Nanobody substitutions against a cystatin-B-like protein

A phenylalanine in a loop near the N-terminus stands out in this largely hydrophobic site on a cystatin-B-like protein from Clarias. All structures and outcomes here are computed predictions, untested by experiment.

Target: MASTTVIMFPGMLSSQKDANAAAQQICDKLKFQAEQQAGRKFGIFTAKFYKTHTMGIGIVFIKVHVGGGQYAHLRIYQKQPGDPNPELKGIQYPKTLDDHIVIF

Starting nanobody: QVQLQESGGGLVQAGESLRLSCAASGGTISTFYMGWFRQAPGKEREFVASINSDGSYTYAMDFVKGRFTISRDNSKNTLYLQMNSLKPEDTAVYYCAAIDILSLISRGPLEFYWGQGTQVTVSS

Co-folded model of the target and the binder:
């Protein structure tokens, strides 16, 4: 059941930040995997916001606009900043603009 | 399967202290991000404080800051909450909770663990 998605530990994630070019590059590399997990193709896949794990373990959560007022939240692992091979570790879909980015 | 069990609750007078323990069995807590939550009668469960896997980082909500201290002893597989200057509004069932931080870098669902709770009652 999706209710095992996280009771928020407020200290685990950074404040929300606006997506940048680096966030979009990560999303572009992971679009196909995200589509497979969501069960649908995304014509729009635009990073909007992100949060990072506060202890710097290479985990990033990105909110991605996927068109039609729908969003996806991606959990992404990078071995280091600029990792050419980021890894999609989880997805929440569909989400809304107003859904908070939480640990999942 | 890791199981968490709280202890140390009880009835105390306002201004007094209690120390809660959360002992783990069935596995080690060395990679767990852990925390304490509480639930007062008729209210939603609310976050109180958290601590990272080696204890180097802690975070606590403003309503307990300066009064409650979270700590851990990984060699004893135990999480603690030192509660000082207790107030009647601190009356609640206190739960420990954990997430294995290694599951964040693995594919698949995160692993969350909850204890059964221990009652703290603070009389005026």
């Amino acid at each position: 059941m999706a209710s095992t998605t996280v009771i928020m530990f407020p200290g685990m994630l950074s404040s929300q930040k606006d997506a940048n070019a680096a966030a979009q590059q990560i999303c572009d590399k992971l679009k196909f995997q995200a589509e497979q997990q969501a069960g649908r193709k995304f014509g729009i896949f635009t990073a909007k916001f992100y949060k990072t794990h506060t202890m710097g373990i290479g985990i990033v959560f990105i909110k991605v606009h996927v068109g039609g007022g729908q969003y996806a939240h991606l959990r992404i692992y990078q071995k280091q900043p600029g990792d050419p091979n980021p890894e999609l570790k989880g997805i929440q879909y569909p989400k809304t603009l107003d859904d908070h980015i939480v640990i999942f | 399967q890791v199981q968490l069990q709280e202890s140390g609750g009880g009835l105390v007078q306002a201004g007094e202290s209690l120390r809660l323990s959360c002992a783990a069995s069935g596995g080690t807590i060395s990679t767990f991000y852990m925390g304490w939550f509480r639930q007062a009668p008729g209210k939603e469960r609310e976050f109180v404080a958290s601590i990272n896997s080696d204890g180097s980082y802690t975070y606590a909500m403003d309503f307990v800051k300066g009064r409650f201290t979270i700590s851990r002893d990984n060699s004893k597989n135990t999480l603690y909450l030192q509660m000082n200057s207790l107030k009647p509004e601190d009356t609640a069932v206190y739960y420990c909770a954990a997430i294995d931080i290694l599951s964040l870098i693995s594919r698949g669902p995160l692993e969350f663990y909850w204890g059964q709770g221990t009652q703290v009652t603070v009389s005026s």

Numbering runs sequentially along each chain, without an antibody scheme. Every substitution is in the binder, and each mutant is built on and compared with the reference, the best design so far.

1. Do arginine 107 to glutamine and leucine 110 to isoleucine, in CDR3, make binding stronger or weaker? Stronger, as predicted, and this mutant becomes the reference. Ile110 keeps leucine's contacts with target Ile103 and Phe104 and adds Arg75. Gln107 still lies against target Lys89, perhaps relieving repulsion between positive charges. Either could be responsible.

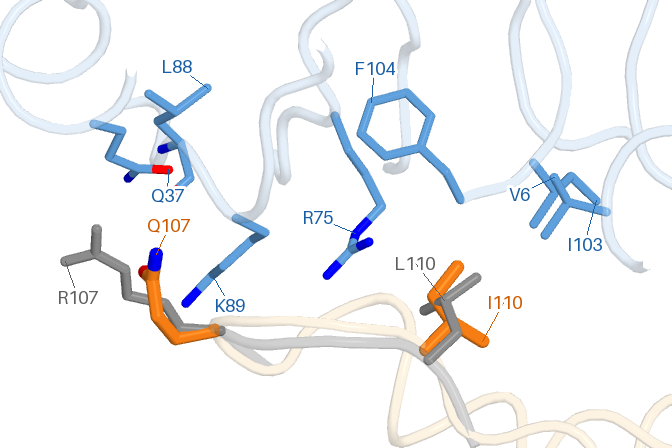
Leucine 110 to isoleucine and arginine 107 to glutamine near target Arg75, Lys89 and Phe104, with old side chains gray, new ones orange and target residues blue. Throughout, dashed lines are the polar contacts of just the one model drawn; a bond that most other predictions lack is treated as absent in the text.

2. How do tyrosine 59 to phenylalanine and isoleucine 105 to valine change binding? Predicted binding stays about level, and the reference stands. Phe59 in CDR2 still touches target Gly11, while Val105 in CDR3 retains target Ile59 and Tyr77, suggesting that the lost hydroxyl and methyl contribute little here.

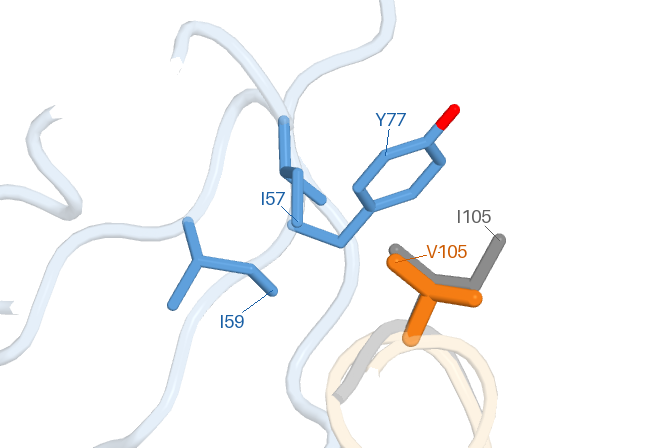
Isoleucine 105 to valine beside target Ile57, Ile59 and Tyr77.

3. Which binds more tightly, the reference or a mutant with leucine 104 to valine, isoleucine 110 to threonine and phenylalanine 112 to leucine? The reference, by a wide predicted margin. The mutant cannot be placed reliably. Shrinking or polarity may weaken CDR3's hydrophobic contacts: Leu104 on target Ile59, Ile110 on target Phe104, and Phe112 on target Phe9.

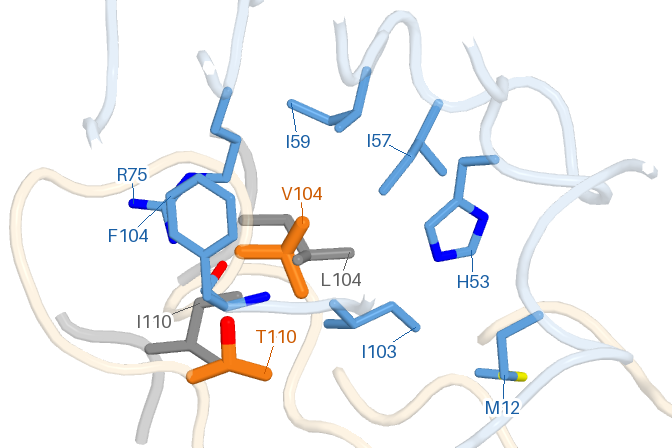
Leucine 104 to valine and isoleucine 110 to threonine near target Ile59, Ile103 and Phe104.

4. Is binding preserved, improved or reduced by tyrosine 59 to asparagine, isoleucine 105 to proline, isoleucine 110 to methionine and phenylalanine 112 to lysine? Greatly reduced in the prediction, with no dependable pose. Proline may disturb the backbone hydrogen bond to target Lys89, and lysine brings charge toward target Val6 and Phe9.

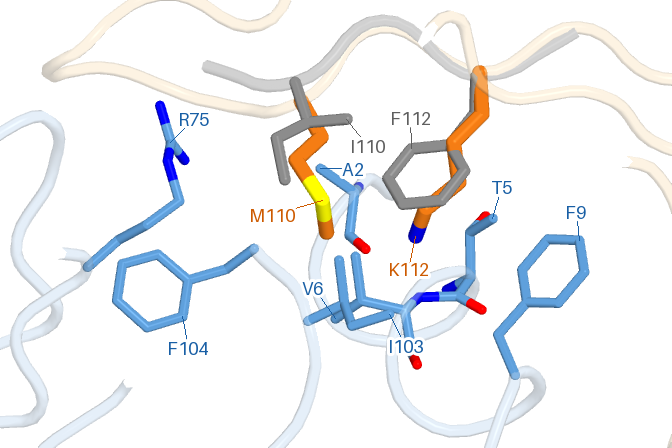
Phenylalanine 112 to lysine and isoleucine 110 to methionine, overlaid on the reference pose near target Phe9 and Phe104.

5. Should tyrosine 57 to phenylalanine, serine 103 to tyrosine and phenylalanine 112 to histidine be a worry? Yes, binding is predicted to worsen. Position 57 keeps target Met55, and 103 still only grazes target Arg75. His112 gains hydrogen bonds to the target backbone at Thr5 and Ile7 but leaves Phe9, possibly a poor trade.

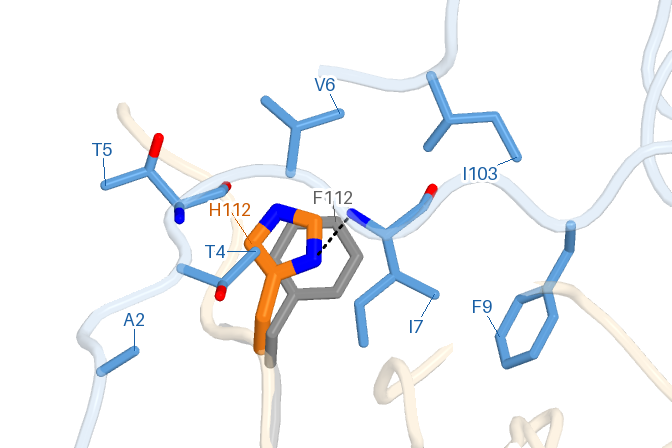
Phenylalanine 112 to histidine beside target Thr5, Ile7 and Phe9.

6. Do tyrosine 57 to leucine and isoleucine 110 to aspartate deserve priority? No, predicted binding falls sharply and the pose is uncertain. The ring against target Met55 is gone, and a carboxylate probably suits target Ile103 and Phe104 poorly, despite nearby Arg75.

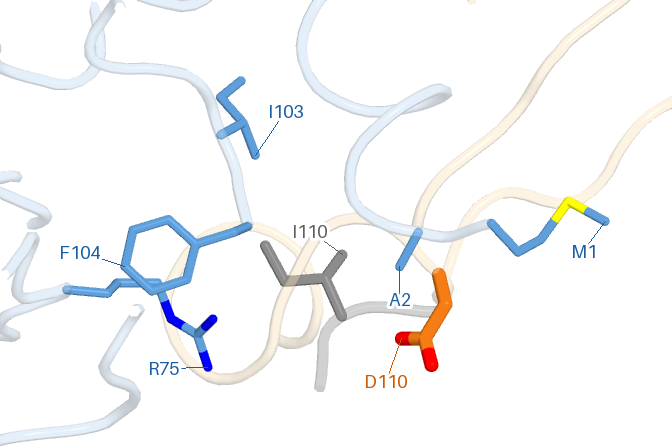
Isoleucine 110 to aspartate, overlaid on the reference pose near target Arg75, Ile103 and Phe104.

7. Is binding stronger or weaker with isoleucine 101 to valine and leucine 104 to isoleucine? Much weaker in the model, which finds no convincing arrangement. The original CDR3 residues rest on target Ile57 and Ile59, respectively. Both replacements remain hydrophobic, so reach or branching may matter.

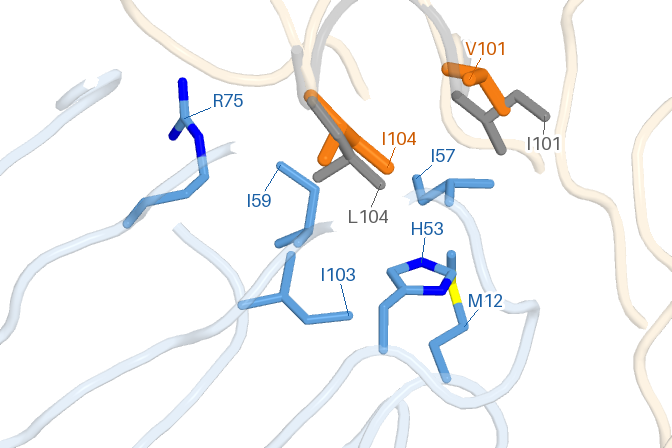
Leucine 104 to isoleucine and isoleucine 101 to valine near target Ile57 and Ile59.

8. What do tyrosine 33 to aspartate, leucine 104 to glycine and glutamine 107 to aspartate do? They severely erode predicted binding, leaving the complex ill defined. Aspartate replaces a CDR1 ring covering target Phe9 and Met12, while glycine offers target Ile59 no side chain. Either loss could outweigh any attraction between Asp107 and target Lys89.

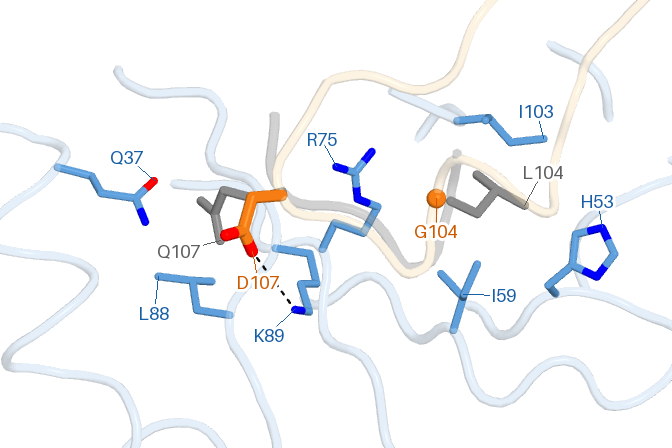
Leucine 104 to glycine and glutamine 107 to aspartate near target Ile59 and Lys89.

9. Does the reference bind more tightly than a mutant with serine 106 to alanine, glutamine 107 to tyrosine and glycine 108 to isoleucine? Yes, far more tightly by prediction. The mutant has no trustworthy pose. In the reference, this CDR3 stretch makes backbone hydrogen bonds with target Arg75 and Lys89, a geometry that may need glycine's flexibility.

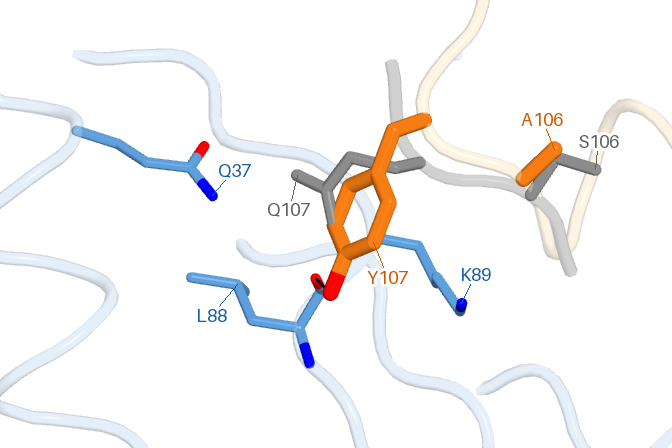
Glutamine 107 to tyrosine and serine 106 to alanine near target Leu88 and Lys89.

10. Do tyrosine 59 to tryptophan, isoleucine 101 to leucine and glutamine 107 to proline preserve, improve or reduce binding? They reduce it in the model. Trp59 keeps target Gly11 and Leu101 keeps target Ile57, but Pro107 draws back from target Lys89. Proline might also strain the loop.

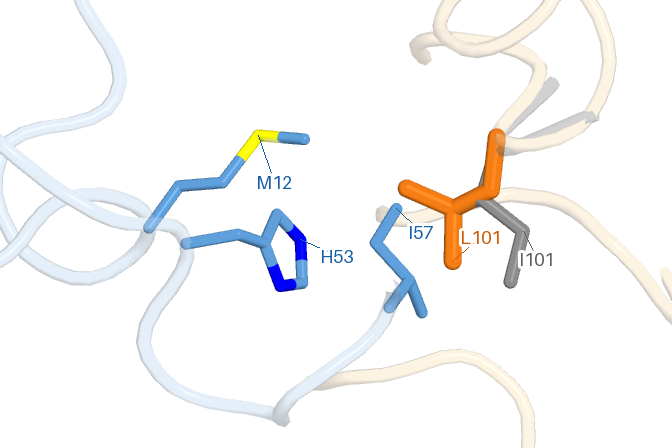
Isoleucine 101 to leucine beside target His53 and Ile57.

11. Are leucine 104 to glycine and isoleucine 105 to arginine cause for concern? Yes, predicted binding is far worse, with no reliable placement. Both original side chains cover target Ile59. One now vanishes and the other becomes charged, which probably leaves that hydrophobic strand poorly matched.

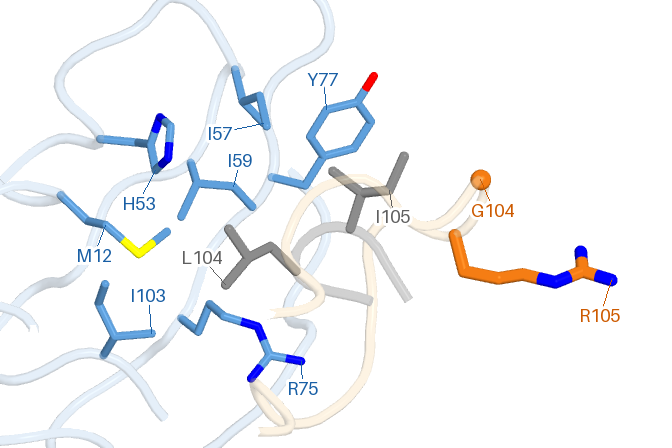
Leucine 104 to glycine and isoleucine 105 to arginine, overlaid on the reference pose near target Ile59 and Tyr77.

12. Should serine 53 to tryptophan, serine 103 to aspartate and isoleucine 105 to phenylalanine be prioritized? Yes, predicted binding rises, making this the reference. Trp53 in CDR2 reaches target Met55, where serine had no steady contact. Phe105 adds target Ile57 to Ile59 and Tyr77, while Asp103 only brushes target Arg75. Broader hydrophobic coverage is a plausible explanation.

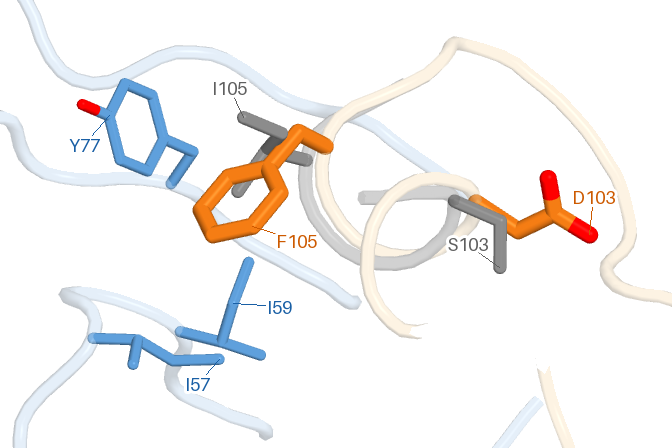
Isoleucine 105 to phenylalanine and serine 103 to aspartate, with target Ile57, Ile59 and Tyr77.

13. Do asparagine 52 to alanine and tyrosine 59 to leucine strengthen or weaken binding? They greatly weaken it in the prediction, and the pose becomes doubtful. Asn52 hardly touches target Met55, but Tyr59 lies against target Pro10 and Gly11, which may favor a flat ring. Asn52 could also support CDR2's shape.

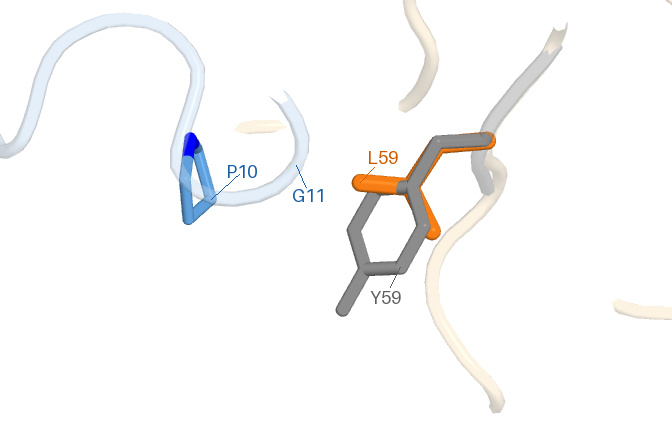
Tyrosine 59 to leucine, overlaid on the reference pose beside target Pro10 and Gly11.

14. How do isoleucine 101 to leucine, phenylalanine 105 to valine and glutamine 107 to glutamate affect binding? They erode it in the model. Leu101 loses target His53, Val105 loses target Ile57, and Trp53 slips off target Met55. Placing Glu107 against the target's positive Lys89 apparently fails to compensate.

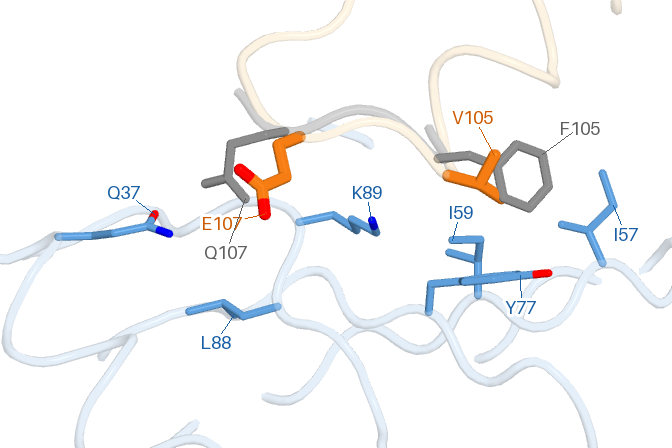
Phenylalanine 105 to valine and glutamine 107 to glutamate near target Ile57, Tyr77 and Lys89.

15. Which binds better, the reference or a mutant with serine 50 to aspartate, leucine 104 to tryptophan and phenylalanine 112 to tryptophan? The reference is predicted to, by far. No credible pose emerges. The tryptophans may crowd target Ile59 and Met8, and CDR2 position 50, beside target Phe9, gains a charge. These effects cannot be separated here.

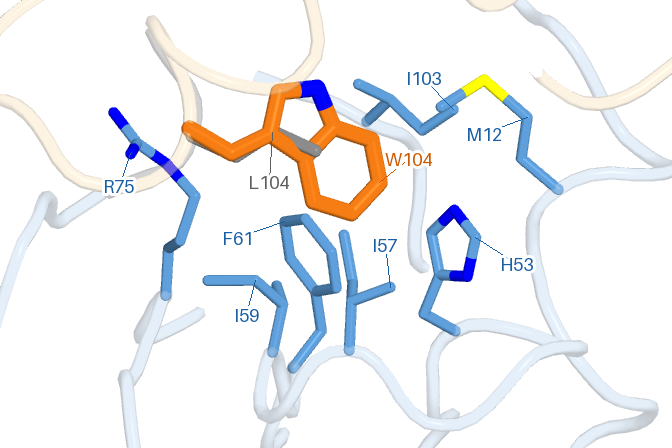
Leucine 104 to tryptophan near target Ile57, Ile59 and Arg75.

16. Is binding preserved, improved or reduced by phenylalanine 32 to tyrosine, tyrosine 33 to leucine, serine 50 to aspartate and isoleucine 99 to leucine? Greatly improved in the prediction, so this becomes the reference. Asp50 keeps target Phe9, adds Met12 and hydrogen-bonds to the Gly11 backbone. Leu33 retains target Phe9 and Met12, perhaps leaving room for Asp50. Leu99 keeps only target Phe9, and Tyr32 makes no steady contact. Credit is uncertain, but Asp50 is evidently acceptable in this setting.

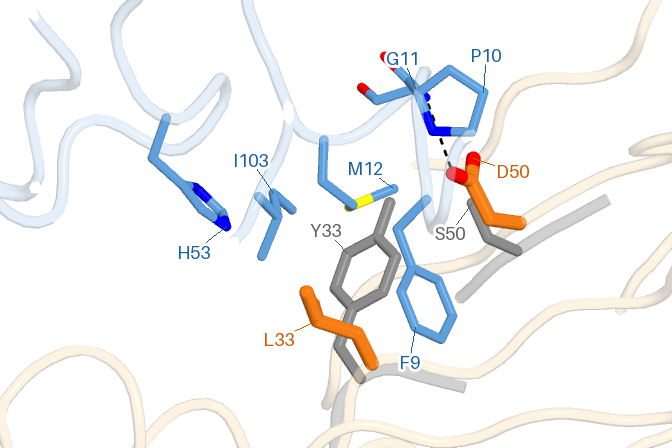
Tyrosine 33 to leucine and serine 50 to aspartate beside target Phe9, Gly11 and Met12.

17. Should tyrosine 57 to arginine, alanine 97 to tyrosine and serine 106 to asparagine raise concern? Yes, predicted binding drops steeply. Arg57 keeps target Met55 but loses Met12, Tyr97 has no steady contact, and Asn106 retains the backbone bond to target Arg75. Asp50 stops packing against target Gly11 and Ile110 leaves target Ile103, suggesting wider loosening.

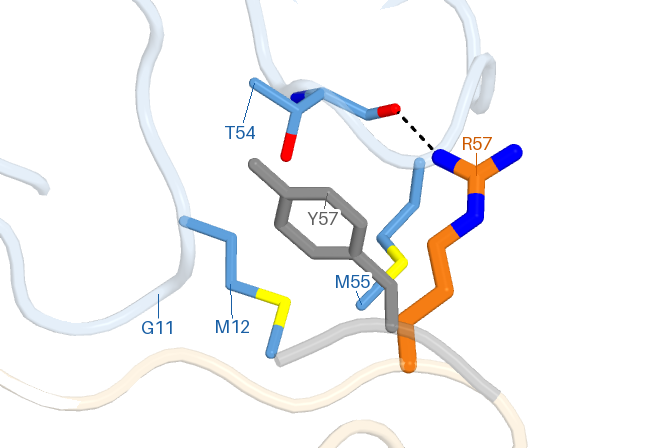
Tyrosine 57 to arginine near target Met12 and Met55.

18. Do leucine 33 to aspartate, phenylalanine 105 to isoleucine, glutamine 107 to arginine and isoleucine 110 to leucine merit priority? No, predicted binding falls sharply, without a settled pose. The last three restore starting residues that previously bound in the model, so suspicion falls on Asp33, a charge facing target Phe9 and Met12, close to the binder's Asp50.

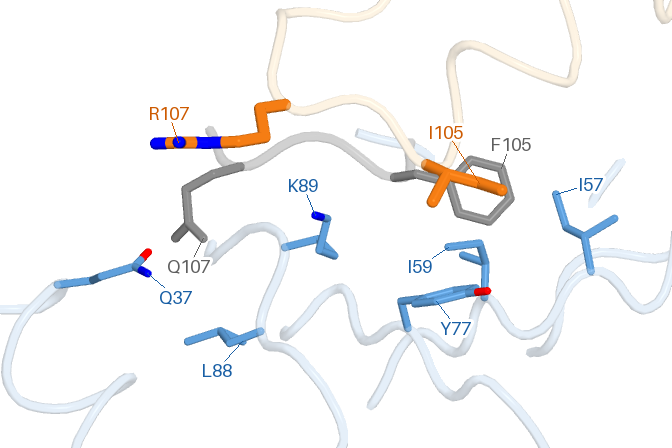
Phenylalanine 105 to isoleucine and glutamine 107 to arginine near target Ile59, Tyr77 and Lys89.

The best design is mutant 16, which also carries the substitutions of mutants 1 and 12. Its modelled interface is confident, and it is predicted to bind far better than the starting nanobody.

Final nanobody: QVQLQESGGGLVQAGESLRLSCAASGGTISTYLMGWFRQAPGKEREFVADINWDGSYTYAMDFVKGRFTISRDNSKNTLYLQMNSLKPEDTAVYYCAALDILDLFSQGPIEFYWGQGTQVTVSS

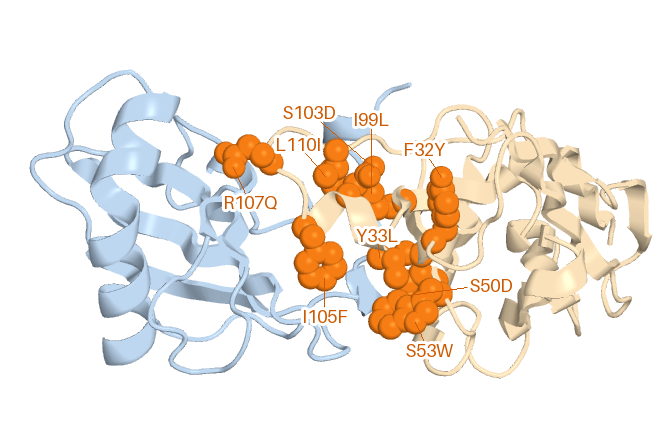
The final complex, target pale blue and binder pale orange, with side chains that differ from the start as orange spheres.

The predictions favor a binder that covers target Phe9 and Met12 with hydrophobic side chains, here Leu33, Leu99 and Phe112, while Asp50 hydrogen-bonds to the target's Gly11 backbone. They favor aromatic rings at binder positions 53 and 57 against target Met55, and at 59 against target Gly11. In CDR3, Ile101, Leu104 and Phe105 cover the patch formed by target Ile57, Ile59 and Tyr77, Ile110 meets target Ile103 and Phe104, and Ser106 and Gly108 supply backbone hydrogen bonds to target Arg75.

Substitutions always come in groups, so the cautions are inferences. The predictions disfavor replacing the binder's Leu104, placing charge at 33, 57, 105, 110 or 112, putting proline at 105 or 107, adding bulk at 108, and removing the ring at 59.